The site on this bacterial P-II family nitrogen regulatory protein posed an awkward chemical problem. It was mostly helical and crowded with arginines, carboxylates and glutamines, with a few nonpolar patches among them. A binder had to satisfy opposite charges close together while repaying the cost of stripping water from them.

Target sequence: MKRKLLTVITEQALERQLVQCIKAAGAHGYTITEARGEGQRGVRNADFDQGANIRVEVVCEANVAQQISEELHRRYFRDFAMVLYLSDVEVLRPEKF

Starting antibody Fv: VH: QVQLQESGAEVMKPGASVKISCKATGYDVLDSDMEWVKQRPGHGLEWIGEIRFFIGKTYYNEKFKGKATFTADTSSNTAYMQLSSLTSEDSAVYYCARGLLPIDYWGQGTTLTVSS VL: DIELTQSPATLSVTPGDSVSLSCRASQSVKISLHWYQQKSHESPRLLIKYANQLESGIPSRFSGSGSGTDFTLSINSVETEDFGMYFCQQQYGSTFTFGGGTKLEIK

Co-folded model of the target and the binder:
């Protein structure tokens, strides 16, 4: 079964707000890991190497992924270091997602 | 159950200021944003701006910069909007509304009448 | 600002009729277009979010379609409780804007 993987890499300070957005969009779950990195686009006054960052992953249906990505872009993209992207994935047990 | 309770109707003189309160129950204001919307009879709905509680930032429609000021007391789960230098054009119904994704819950509205 | 133009301004129908309401944006808002109902002397109520997603608790006779600049709210078999004002609203731009509304009234 095909799904989308939404990946968000951003400042740890946004963790609570990201989780609330993900839940409100109806996603079934998410995964958060620590992240470090460096980029030039979508990164404001934060160096990924100097601040605490997170990588948030959500496997969900395409419409849910689109909702989350558009809201995160509108709300946070201009004011926070943030990278968003979508990938196609195959899930082996789709009834669990 | 989410509920937004606004302060009561106000009658004010031109040049005065007014502060409208919006108390949230059924959720923590830190988990969302608060939108403020103006409605005049026959003029539809105008977005005034928003306060994003968690990050402590406010964003205003350009038309309302200098007119509206948002503040909050998160310990009482309450948002405030102050309107300054009132004129007859400020007479309207004012809504607070929760913005989690789209605006999903609205207060009952506060009627403001500005008259000399 | 992104302007939203709703048409028609007024739609007179008999209960049981099916209707469509139009909302056109001056530039693409992708799917960030929402529909609200406002009955007389009441606050707005969210009906449809993200163009086509029915809000929890809203009857299935309501549906939405469109993306980009052209959006439609459809009501299959209008009921007497459905009369009132309908507004579209966009959240794509930095300034949220509302359409001017369509009044759904009894013929």
């Amino acid at each position: 079964m095909k799904r989308k993987l939404l990946t968000v890499i951003t400042e740890q300070a946004l963790e609570r707000q990201l989780v609330q957005c993900i839940k409100a969009a109806g996603a079934h779950g998410y995964t958060i890991t620590e992240a470090r990195g460096e980029g030039q686009r979508g990164v404001r006054n934060a160096d990924f190497d100097q601040g605490a960052n997170i990588r948030v992953e959500v496997v969900c249906e395409a419409n849910v992924a689109q909702q989350i990505s558009e809201e995160l872009h509108r709300r946070y993209f201009r004011d926070f270091a943030m990278v968003l992207y979508l990938s196609d994935v195959e899930v082996l047990r789709p009834e669990k997602f | 159950q989410v509920q937004l309770q606004e302060s009561g109707a106000e009658v004010m003189k031109p040049g005065a200021s007014v502060k409208i309160s919006c108390k949230a129950t059924g959720y923590d204001v830190l988990d969302s944003d608060m939108e403020w919307v103006k409605q005049r009879p026959g003029h539809g709905l105008e977005w005034i701006g928003e306060i994003r509680f968690f990050i402590g930032k406010t964003y205003y429609n350009e038309k309302f910069k200098g007119k509206a000021t948002f503040t909050a007391d998160t310990s009482s789960n309450t948002a405030y909007m102050q309107l300054s230098s009132l004129t007859s054009e400020d007479s309207a119904v004012y809504y607070c509304a929760r913005g989690l994704l789209p605006i999903d819950y609205w207060g009952q509205g506060t009627t403001l009448t500005v008259s000399s | 600002d992104i302007e939203l133009t709703q048409s028609p301004a007024t739609l007179s129908v008999t209960p049981g009729d099916s209707v469509s309401l139009s909302c056109r944006a001056s530039q693409s808002v992708k799917i960030s277009l929402h529909w609200y109902q406002q009955k007389s002397h009441e606050s707005p109520r969210l009906l449809i979010k993200y163009a086509n997603q029915l809000e929890s608790g809203i009857p299935s006779r309501f549906s939405g379609s469109g993306s980009g600049t052209d959006f439609t709210l459809s009501i299959n078999s209008v009921e007497t409780e459905d009369f009132g004002m309908y507004f579209c609203q966009q959240q794509y731009g930095s300034t949220f804007t509302f359409g001017g509304g369509t009044k759904l009234e009894i013929k």

HC and LC denote the antibody's heavy and light chains, each numbered sequentially, and residues without a chain label belong to the target. All structures and outcomes here were computed by a prediction model, and real binding may differ.

## Variant 1: HC R52Q/L100Y

For the HC R52Q/L100Y variant, predicted affinity fell far below the starting design's. HC R52 in CDR-H2 had lain against R75 and hydrogen-bonded to its backbone, despite the positive R74 nearby. HC L100 in CDR-H3 had touched A24, with a backbone hydrogen bond to R75. The variant could not be placed reliably, so shorter reach at one position and extra bulk at the other were both only suspects.

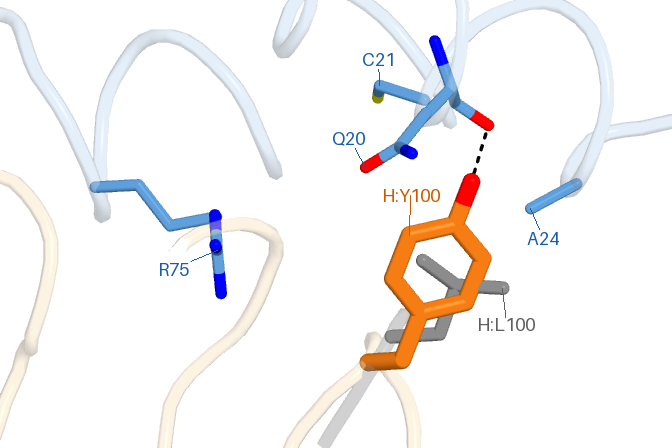
HC L100Y near Q20, C21, A24 and R75, with the old side chain gray, the new one orange and target residues blue. Throughout, dashed lines are the polar contacts of just the one model drawn; the text counts only contacts that most of the models share.

## Variant 2: LC I31K/F96A

The modelled verdict on LC I31K/F96A was sharply reduced binding. LC I31 in CDR-L1 had rested against Q66, and LC F96 in CDR-L3 against R74. No dependable complex emerged. An aromatic ring suits an arginine's flat, charged tip, and alanine probably removed that support, though the new lysine could also have been responsible.

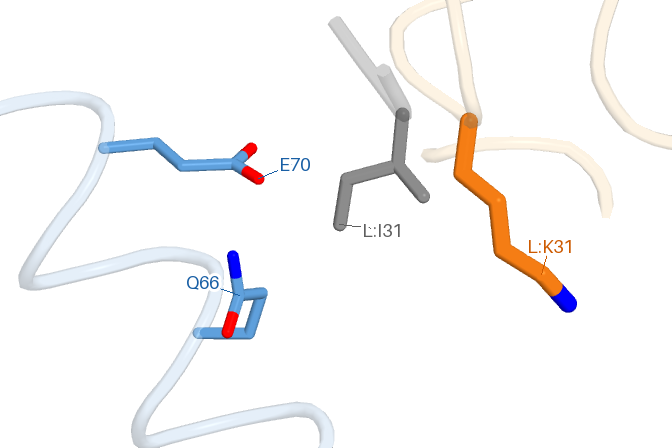
LC I31K beside Q66 and E70.

## Variant 3: HC E50W/L101I

Quick pass on HC E50W/L101I: it seemed to hurt predicted binding. HC E50 in CDR-H2 had formed a salt bridge with R74, while HC L101 had covered A24, A25 and E71. The new pose was uncertain. Tryptophan could not supply the countercharge, and isoleucine's earlier branch may have fitted the shallow alanine patch poorly.

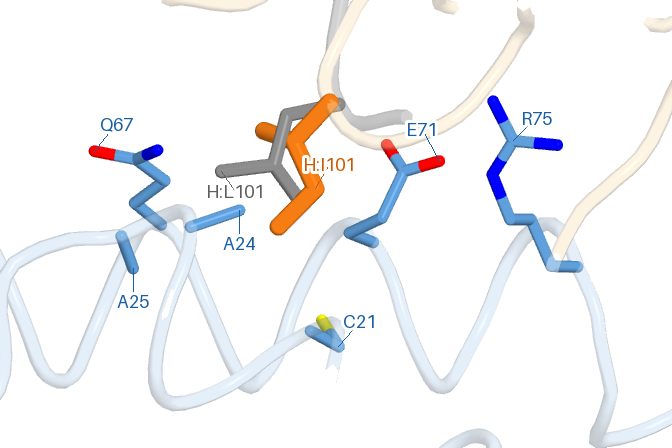
HC L101I among C21, A24, A25, E71 and R75.

## Variant 4: HC F54W/Y59R

If I had to sum up the prediction for HC F54W/Y59R in a word, it'd be worse. In CDR-H2, HC F54 had leaned on A13 and Q17, and HC Y59 had hydrogen-bonded to D79. Arginine might look like a good partner for D79, but it also brought positive charge toward an arginine-rich stretch. Without a trustworthy pose, I couldn't separate that from tryptophan's bulk.

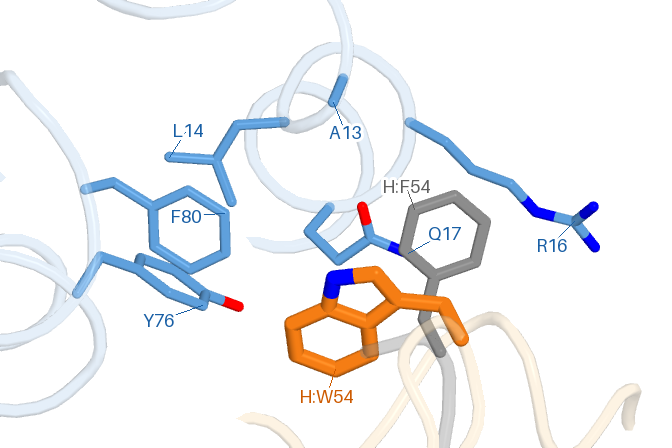
HC F54W near A13, R16, Q17 and F80.

## Variant 5: HC D28T/D31K

The HC D28T/D31K variant's computed affinity probably sank far below the running best. Both CDR-H1 aspartates had formed salt bridges with R16, and HC D31 had also touched Q20. The model found no convincing arrangement, plausibly because R16 now faced a like charge in place of its acidic partners.

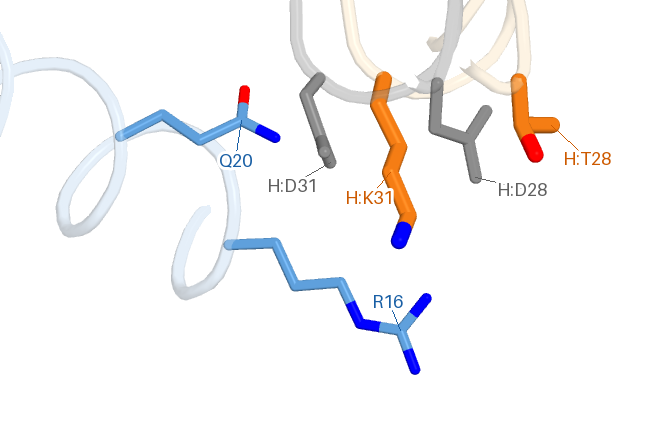
HC D28T/D31K beside R16 and Q20.

## Variant 6: HC G99Q with LC S94N

For HC G99Q with LC S94N, predicted affinity rose, making this the running best. HC G99 in CDR-H3 had offered only a backbone hydrogen bond to R75. Glutamine kept it and added side-chain bonds to R74 and R75, as an amide oxygen readily does with arginine. LC N94 in CDR-L3 grazed R74 and R78, where serine had made no consistent contact.

Elsewhere, HC Y59 settled against R78, HC R52 drew near that like charge, and HC L101 lost its backbone bond to R75. The glutamine looked the likelier contributor, but neither edit was tested alone.

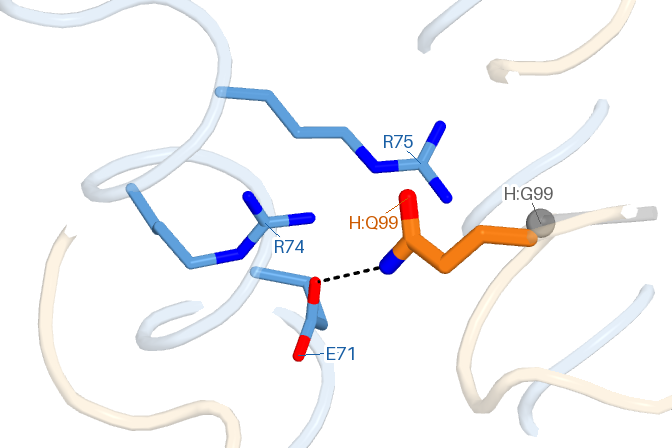
HC G99Q with E71, R74 and R75.

## Variant 7: HC L100Y/L101R

The verdict on HC L100Y/L101R was greatly reduced binding in the model. Tyrosine lost the leucine's hold on A24 and its backbone bond to R75. HC R101 gained a salt bridge with E71 and touched Q20 and C21, but gave up A24 and A25. The HC D28 bridge to R16 and the HC D31 contact with Q20 also disappeared. Apparently a new ion pair could not pay for uncovering the nonpolar patch.

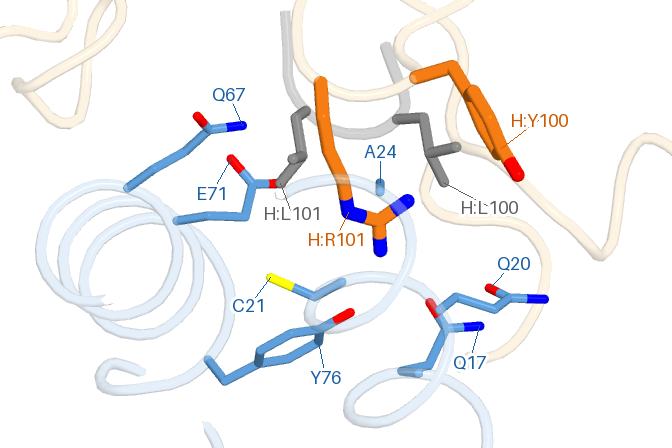
HC L100Y/L101R near Q20, C21, A24 and E71.

## Variant 8: LC K30M/Q53T

Quick pass on LC K30M/Q53T: it seemed to help computed binding, and it became the running best. LC K30 in CDR-L1 had been salt-bridged to E70, whereas methionine only brushed Q66 and E70. In CDR-L2, LC Q53's hydrogen bond to Q67 gave way to light threonine contacts with N63 and Q67. The contacts did not explain the gain, though exposed polar pairs are often worth little in water.

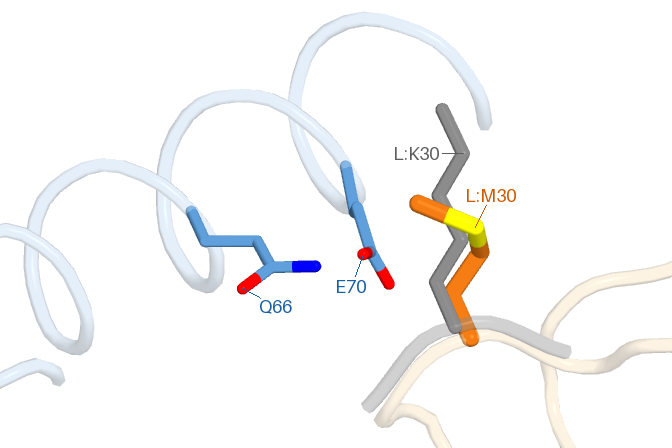
LC K30M beside Q66 and E70.

## Variant 9: HC Q99D with LC S32H

In a couple of words, the prediction for HC Q99D with LC S32H was much worse. HC Q99 had hydrogen-bonded to R74 and, through backbone, to R75. LC S32 in CDR-L1 had bonded to E70. No reliable binding mode remained. Aspartate might have suited the arginines, but it was shorter and E71 lay nearby, while histidine may have crowded the serine's spot.

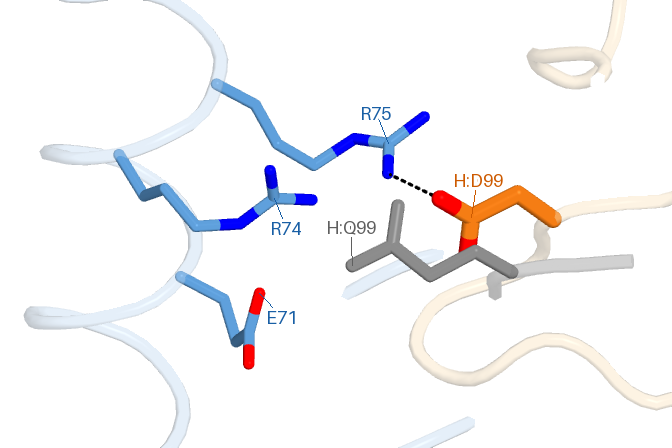
HC Q99D with E71, R74 and R75.

## Variant 10: LC M30F/Y50D

The LC M30F/Y50D variant's predicted affinity probably dropped far below the running best. LC M30 had only skimmed the target, but LC Y50 in CDR-L2 had covered Q67 and E71 and hydrogen-bonded to the latter. The pose was unresolved. Trading that ring for a carboxylate facing E71 looked the likelier problem, although phenylalanine could not be cleared.

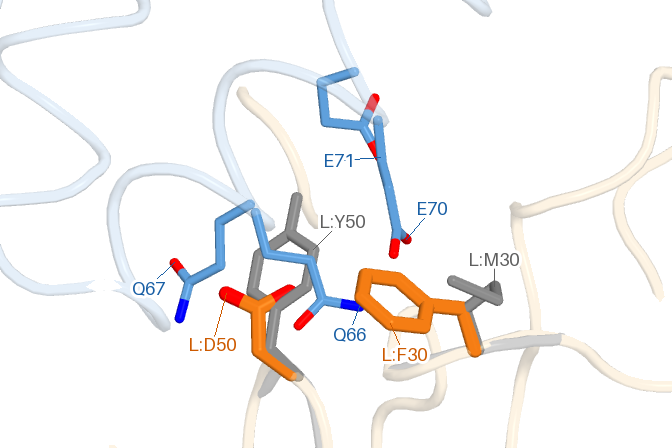
LC M30F/Y50D laid onto the earlier design's pose, near Q66, Q67, E70 and E71.

## Variant 11: HC R52Y/Y59R

For the HC R52Y/Y59R variant, expected affinity fell relative to the running best. HC Y52 stayed against R75 and gained packing and a hydrogen bond with Y76, but lost arginine's bond to the R75 backbone. HC R59 lost tyrosine's contacts with R78 and D79 and sat near R74 instead. The pair thus removed one like-charge clash and created another, which fitted the repulsion suspected in variant 4.

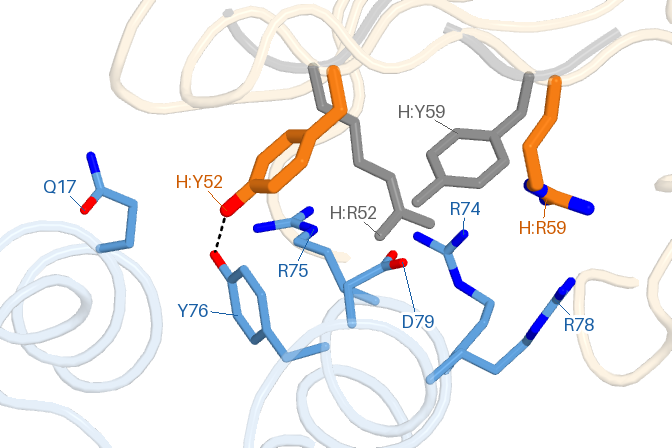
HC R52Y/Y59R near R74, R75, Y76, R78 and D79.

## Variant 12: HC D28Y with LC Y50R

The computed verdict on HC D28Y with LC Y50R was severely reduced binding. The edits removed the HC D28 salt bridge to R16 and the tyrosine ring over Q67 and E71. Arginine could in principle have paired with E71, but the model settled on no credible complex. Either loss could have mattered.

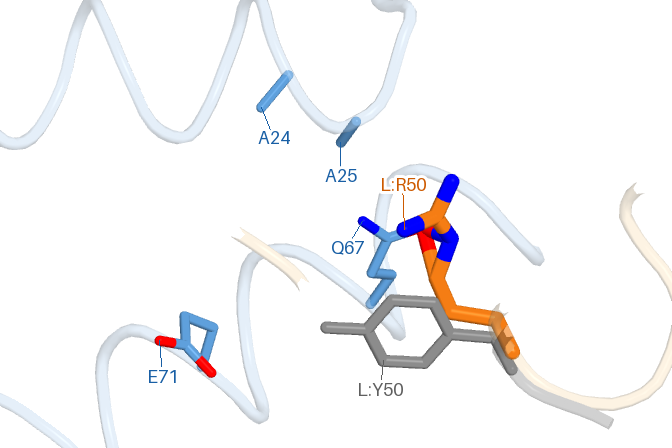
LC Y50R near A24, A25, Q67 and E71.

## Variant 13: HC D33N with LC G93T

Quick pass on HC D33N with LC G93T: it seemed to help predicted binding, and it took over as the running best. HC D33 in CDR-H1 had formed a salt bridge with R75, while asparagine only grazed R74 and R75. LC T93 in CDR-L3 brushed R74, as glycine had.

Elsewhere, HC L101 gained contact with C21, LC I31 with Q67, and LC N94 hydrogen-bonded to R74. HC K57 and HC Y59 lost packing against D79 and R78, respectively, and LC Y50 lost its bond to E71. A small reseating may have driven the gain, with neither edit clearly responsible.

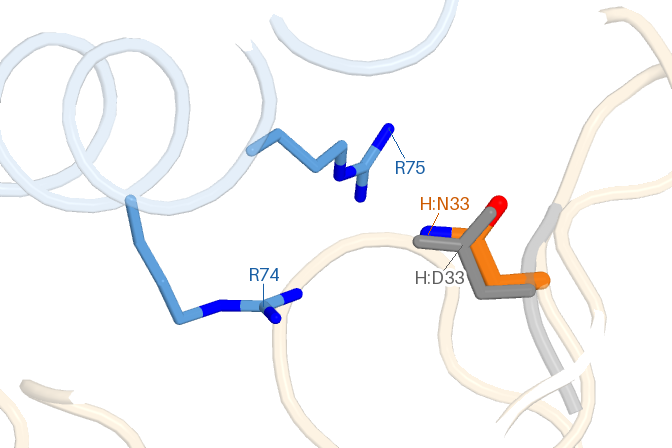
HC D33N beside R74 and R75.

## Variant 14: HC L100F with LC Y50W

My one-word summary of the prediction for HC L100F with LC Y50W would be worse. HC F100 kept leucine's contacts with Q20, A24 and R75, and LC W50 still lay against Q67. However, HC D31 lost touch with Q20 and LC T53 lost a hydrogen bond it had developed with Q67. The larger side chains found no new partners and may have nudged their neighbours away.

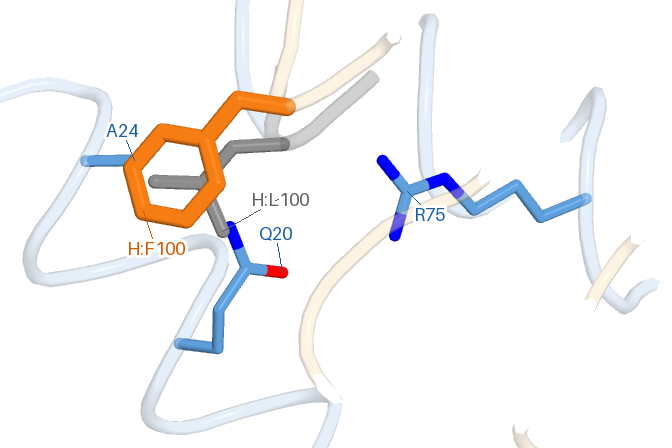
HC L100F with Q20, A24 and R75.

## Variant 15: HC F54I/Y59F

The HC F54I/Y59F variant's modelled affinity probably stayed level with the running best, so the edits were not kept. HC I54 touched R16 and Q17 in place of A13 and Q17, and HC S32 gained a backbone hydrogen bond to Q17. HC Y59 by then only brushed D79, as did phenylalanine, suggesting that its hydroxyl was dispensable.

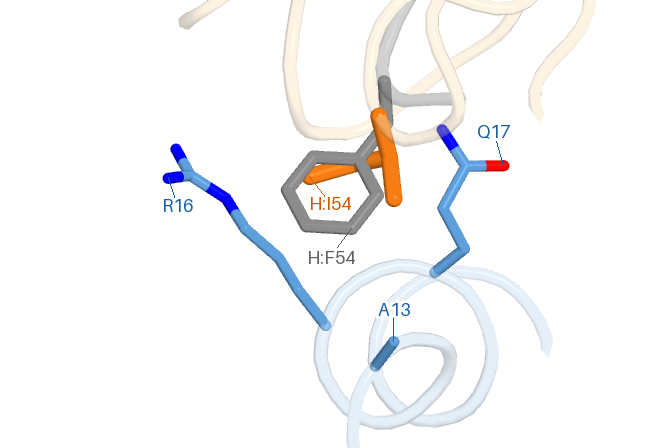
HC F54I near A13, R16 and Q17.

## What the predictions favored

The overall best was variant 13, carrying HC D33N/G99Q and LC K30M/Q53T/G93T/S94N. It had a confidently modelled interface and was predicted to bind far better than the start.

Final sequences: VH: QVQLQESGAEVMKPGASVKISCKATGYDVLDSNMEWVKQRPGHGLEWIGEIRFFIGKTYYNEKFKGKATFTADTSSNTAYMQLSSLTSEDSAVYYCARQLLPIDYWGQGTTLTVSS VL: DIELTQSPATLSVTPGDSVSLSCRASQSVMISLHWYQQKSHESPRLLIKYANTLESGIPSRFSGSGSGTDFTLSINSVETEDFGMYFCQQQYTNTFTFGGGTKLEIK

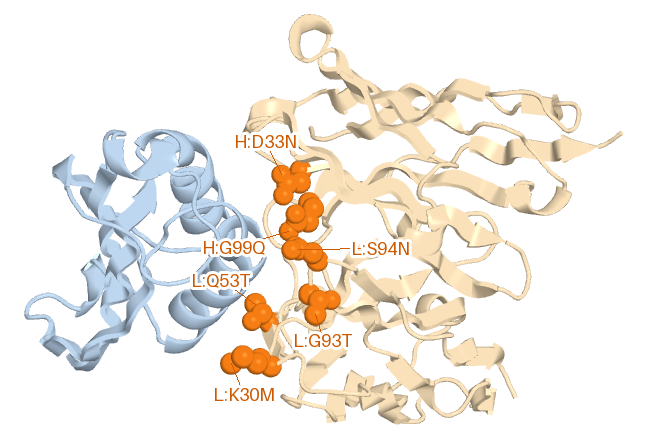
The final complex, with the target pale blue, the binder pale orange and side chains that differ from the start as orange spheres.

Every edit came paired, so these preferences were inferences. The predictions favored acids at HC D28 and HC D31 for R16, and leucines at HC L100 and HC L101 over Q20, C21, A24 and A25. Around R74 they favored an acid at HC E50, a ring at LC F96, and neutral amides at HC Q99 and LC N94, with HC Q99 also bonding to E71. HC R52 and the HC L100 backbone held R75.

On the light-chain side, LC I31 and LC Y50 covered Q66 and Q67, while small hydroxyl side chains at LC S32 and LC T53 bonded to E70 and Q67. HC 54 appeared to accept either phenylalanine or isoleucine.

The predictions argued against aromatics at HC 100, charge of either sign at LC 50, and added positive charge near R16 or R74. They also did not reward salt bridges automatically: the bridges from LC K30 and HC D33 were both given up in variants predicted to bind better.